# Tuning a Minibinder Against a Helix-Turn-Helix Protein

Our target is a helix-turn-helix protein from Bacillota: MSYIALNTKRLIQSKGLKQKRVAEKAGYNPKKFSDMLNGRKLITADDVLPIAEALEVSANDLLKRPNDIVIKSED

Our starting design is an 87-residue minibinder: DAIARRYGLNLPPAAAAVIRRPRRILREEGIDGVMRYSEREGFPEEVAEAIVNFLNALRNAEEDPDEPTADDVRFTSAVFRRAMAAL

Let's look at the site. The binder's second, third and fourth helices meet target Lys9, Arg10, Gln13 and Gln19. An acidic binder loop faces target Lys20, and the fifth helix reaches target Ser34, Asn38 and Arg40. Every structure and outcome here is computed, and nothing comes from an assay.

## 1. Positions 27 and 53

We begin by changing the binder's arginine 27 to proline and asparagine 53 to histidine. The result is a large predicted loss. Arg27 has no stable target contact, while Asn53 hydrogen-bonds to target Lys9, and the variant cannot be placed reliably. Proline may disturb the second helix, or histidine may spoil that bond.

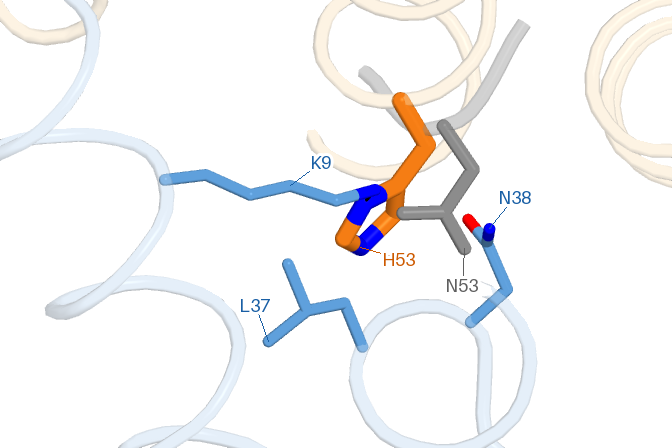
Asparagine 53 to histidine, with the old side chain gray, the new one orange, and target Lys9, Leu37 and Asn38 blue. Dashes in these pictures mark polar contacts in a single prediction; a bond that most other predictions lack is treated as absent in the text.

## 2. Position 26

Back on the starting design, we change leucine 26 to histidine, and predicted affinity increases. A backbone hydrogen bond to target Gln13 gives way to a histidine that both hydrogen-bonds to that glutamine and rests against it, plausibly a better match for its polar amide. Binder Arg59 also gains a hydrogen bond to the backbone of target Leu17. This becomes the running best.

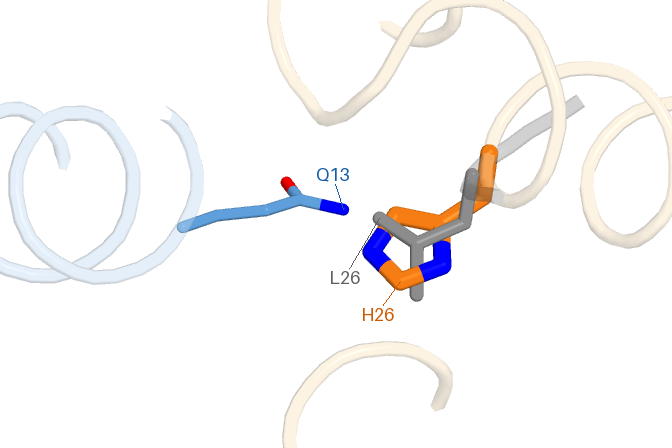
Leucine 26 to histidine, beside target Gln13.

## 3. Position 64

Next comes aspartate 64 to glutamine. The binder is much less likely to bind, by the model. Asp64, in the loop, forms a salt bridge with target Lys20. Neutral glutamine cannot supply that charge, which may be why no dependable complex emerges.

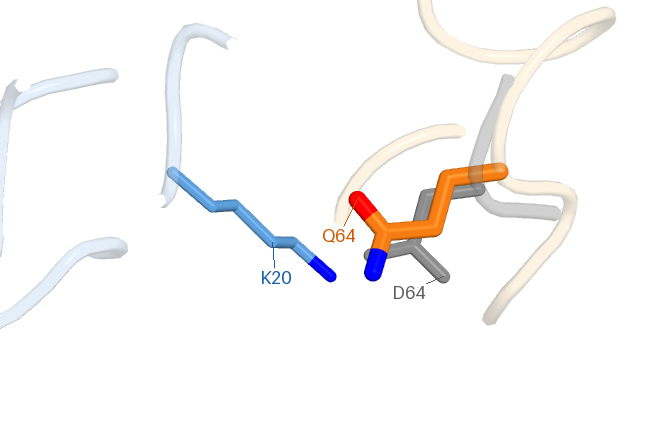
Aspartate 64 to glutamine, overlaid on the earlier pose near target Lys20.

## 4. Position 49

Changing glutamate 49 to lysine is predicted to be very harmful. Glu49, on the fourth helix, lies against target Met1, whereas the variant's placement is uncertain. A positive charge may be unwelcome at a site so rich in lysine and arginine.

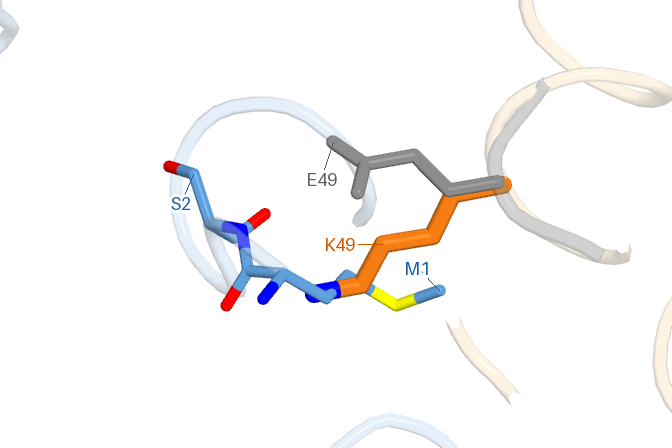
Glutamate 49 to lysine, overlaid on the earlier pose near target Met1 and Ser2.

## 5. Positions 59 and 75

Now we pair arginine 59 to lysine with phenylalanine 75 to tyrosine. Predicted affinity decreases. Arg59 touches target Gln13 and bonds to the backbone of target Leu17, but the shorter lysine hardly reaches either. Tyr75 keeps phenylalanine's contact with target Arg40 and loses the one with target Asn38. Either mutation could be responsible.

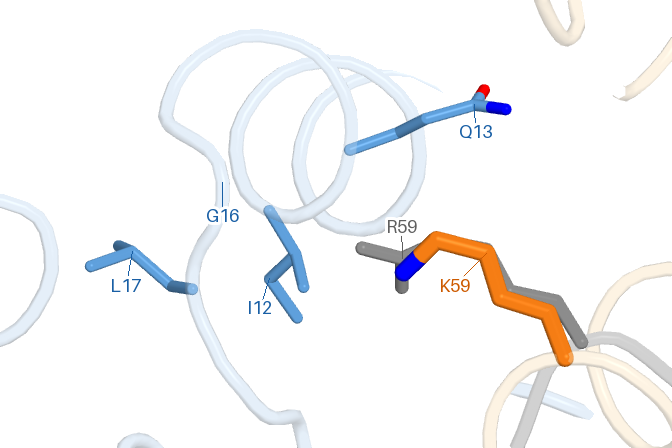
Arginine 59 to lysine, with target Ile12, Gln13, Gly16 and Leu17.

## 6. Positions 63 and 66

Glutamate 63 to tyrosine, together with aspartate 66 to threonine, gives a large predicted loss. Glu63 only grazes target Leu17 and Lys18, while Asp66 pairs with target Lys20. The variant has no trustworthy docking. Losing that salt bridge is a reasonable suspect, though the bulky tyrosine may contribute.

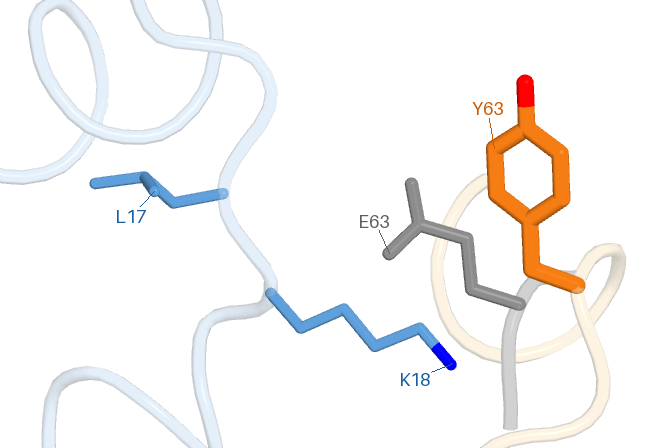
Glutamate 63 to tyrosine, overlaid on the earlier pose near target Leu17 and Lys18.

## 7. Positions 32 and 60

This step takes aspartate 32 to arginine and asparagine 60 to aspartate. Predicted affinity decreases sharply, leaving the binding geometry unresolved. Asp32, on the third helix, forms a salt bridge with target Arg10, so arginine probably turns attraction into repulsion. The second mutation may also upset Asn60's hydrogen bond to target Gln19.

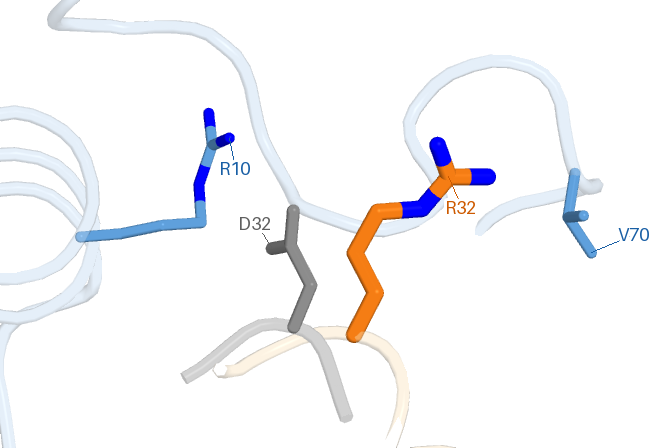
Aspartate 32 to arginine, with target Arg10 and Val70.

## 8. Positions 32 and 53

What about aspartate 32 to glycine with asparagine 53 to glutamate? The pair is predicted to be very harmful, and no convincing complex appears. Glycine gives up the salt bridge to target Arg10 and may loosen the helix. Glutamate could in principle pair with target Lys9, Asn53's partner, but any such benefit fails to show.

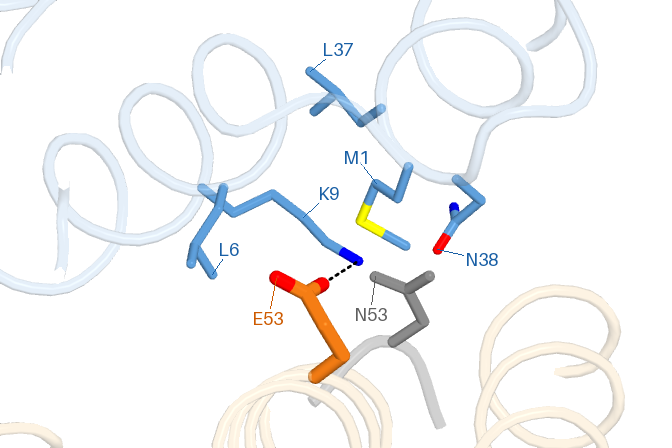
Asparagine 53 to glutamate, with target Met1, Leu6, Lys9, Leu37 and Asn38.

## 9. Position 31

With isoleucine 31 to tyrosine, the design is far less likely to bind, by the model. Ile31 nestles against target Lys9 and Arg10, and its backbone bonds to target Gln13. The variant finds no clear position, perhaps because the larger ring crowds this spot.

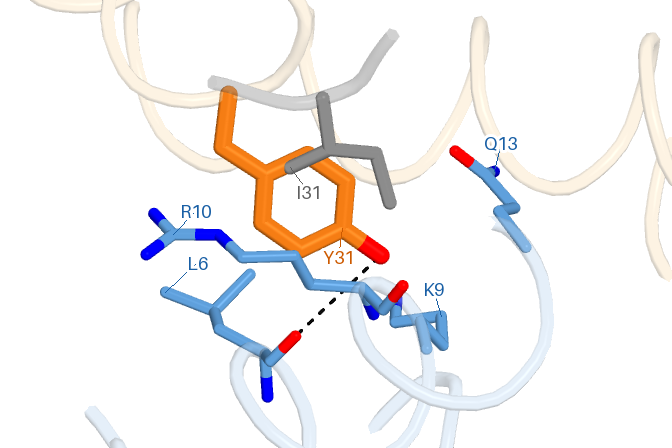
Isoleucine 31 to tyrosine, among target Leu6, Lys9, Arg10 and Gln13.

## 10. Positions 56 and 64

We combine asparagine 56 to leucine with aspartate 64 to serine and get a large predicted loss, with no reliable placement. Asn56 touches target Lys9 and hydrogen-bonds to target Gln19, a bond leucine's side chain cannot make. Serine removes a charge facing target Lys20, and step 3 suggests that this alone could suffice.

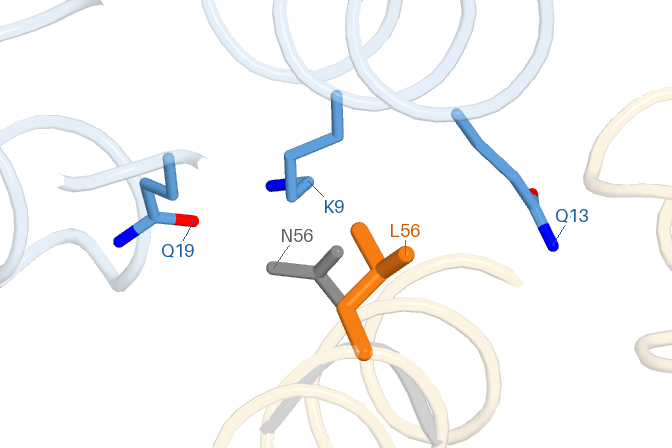
Asparagine 56 to leucine, overlaid on the earlier pose near target Lys9, Gln13 and Gln19.

## 11. Positions 49 and 66

Here we change glutamate 49 to leucine and aspartate 66 to tryptophan. Predicted affinity decreases steeply. The acids that meet target Met1 and Lys20 both become hydrophobic, and the complex is poorly defined. As in step 6, a lost loop salt bridge may matter, but we cannot isolate it.

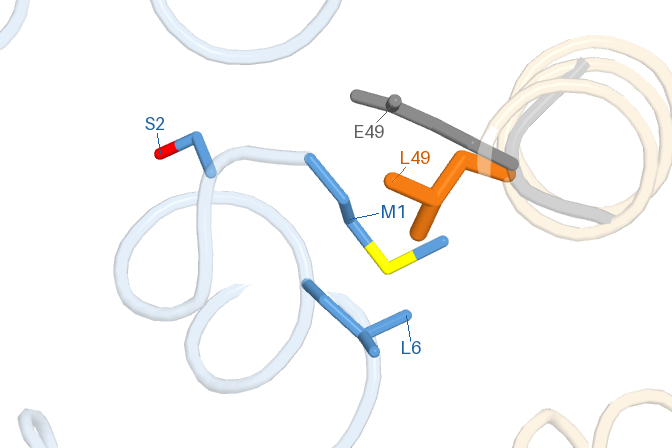
Glutamate 49 to leucine, overlaid on the earlier pose near target Met1, Ser2 and Leu6.

## 12. Position 49

Glutamate 49 to glycine, on its own, is a predicted loss, though milder than with lysine. The contact with target Met1 nearly vanishes. This suggests that the side chain does useful work, and that removing it costs less than reversing its charge.

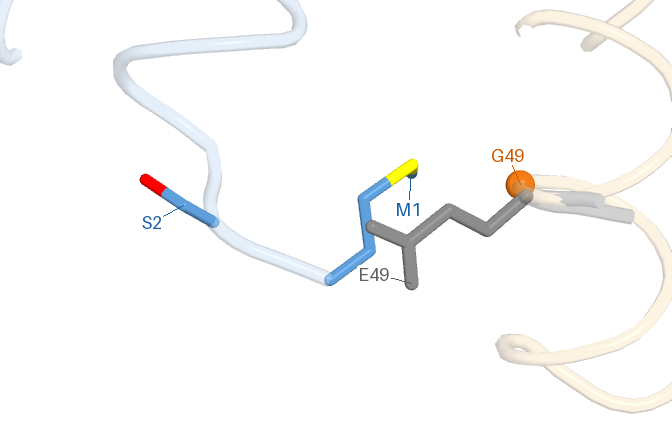
Glutamate 49 to glycine, beside target Met1 and Ser2.

## 13. Position 53

We turn to asparagine 53 to glutamine, which is predicted to be very harmful. The amide that bonds to target Lys9 now sits one carbon farther out, and the binder no longer docks convincingly. Reach seems to matter here, which also fits the larger histidine and glutamate tried earlier.

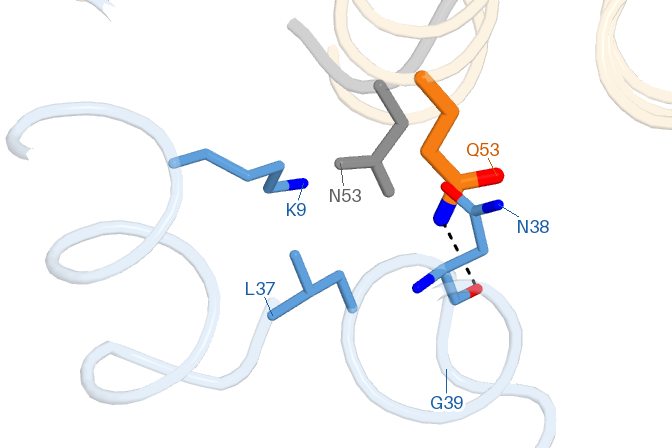
Asparagine 53 to glutamine, with target Lys9, Leu37, Asn38 and Gly39.

## 14. Position 72

On the fifth helix, aspartate 72 to leucine brings a large predicted loss. Asp72 hydrogen-bonds to target Ser34 and forms a salt bridge with target Arg40. Leucine's side chain can do neither, which probably explains the variant's uncertain placement.

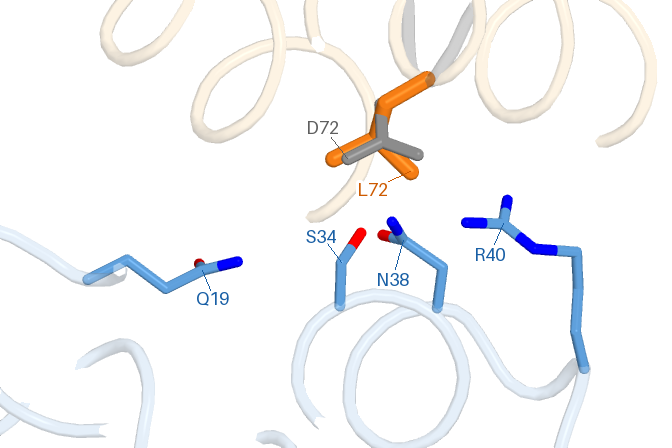
Aspartate 72 to leucine, overlaid on the earlier pose near target Gln19, Ser34, Asn38 and Arg40.

## 15. Positions 52 and 56

Still working from step 2, we change valine 52 to isoleucine and asparagine 56 to tryptophan. The result is a large predicted gain. Position 52 only brushes target Leu6 and Lys9, before and after. Trp56 keeps a hydrogen bond to target Gln19 while spreading across target Lys9, Ile12 and Gln13. Unlike leucine, tryptophan offers both a broad surface and a hydrogen-bond donor, so it is the likelier contributor, although neither mutation is tested alone.

Elsewhere, binder Asp71 gains salt bridges to target Lys31 and Arg40, and binder Asn53 meets target Asn38, while some packing on target Arg10 and Gln13 is lost. Both mutations enter the running best.

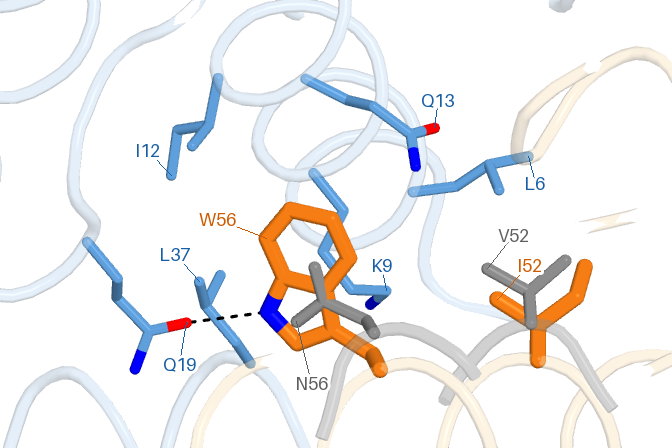
Asparagine 56 to tryptophan and valine 52 to isoleucine, with target Leu6, Lys9, Ile12, Gln13, Gln19 and Leu37.

## 16. Positions 26 and 75

We now take histidine 26 to leucine and phenylalanine 75 to tyrosine. Together they are predicted to be helpful, and both are kept. Leu26 returns to a backbone hydrogen bond with target Gln13, and Tyr75 lies against target Asn38 and Arg40, as phenylalanine does. Binder Ile31 gains contact with target Leu6, and binder Glu49 bonds to the backbone of target Ser2. The mutated residues' own contacts do not explain the gain, and steps 2 and 5 suggest that context matters.

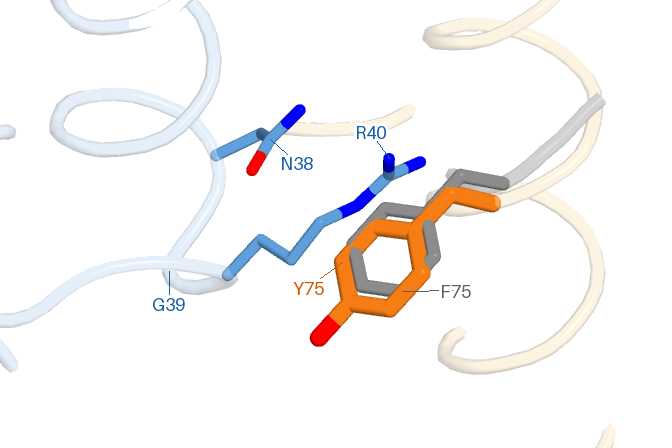
Phenylalanine 75 to tyrosine, with target Asn38, Gly39 and Arg40.

## What this target wants

The overall best is the design from step 16: DAIARRYGLNLPPAAAAVIRRPRRILREEGIDGVMRYSEREGFPEEVAEAIINFLWALRNAEEDPDEPTADDVRYTSAVFRRAMAAL

It differs from the start by Ile52, Trp56 and Tyr75, and is much more likely to bind, by the model, with a confidently predicted interface.

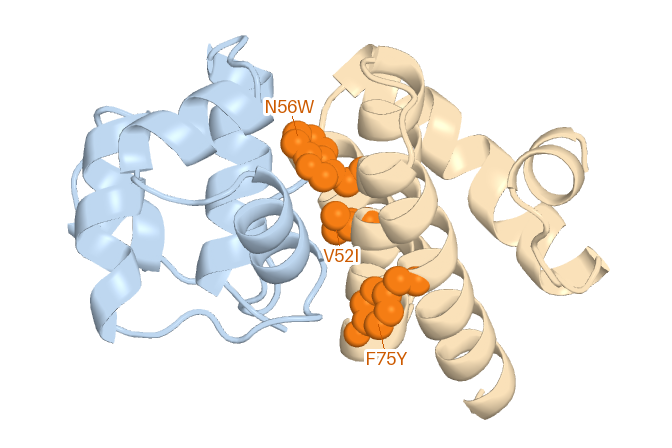
The final complex, with the target pale blue, the binder pale orange, and side chains that differ from the start as orange spheres.

So what should you take away? The predictions favor close packing around target Leu6, Lys9, Ile12 and Gln13, supplied by isoleucines at binder positions 31 and 52 and a tryptophan at 56 that also bonds to target Gln19. They favor a short amide at 53 for target Lys9, and the best design keeps Asn60 for target Gln19 and an aromatic ring at 75 against target Asn38 and Arg40.

Around that center, they favor acidic binder residues: Asp32 for target Arg10, Asp64 and Asp66 for target Lys20, Asp71 and Asp72 for the target patch around Lys31 and Arg40, and Glu49 at the start of the target chain. The single mutations give the clearest predicted warnings: avoid removing the acids at 49, 64 and 72, lengthening the side chain at 53, or putting a bulky ring at 31.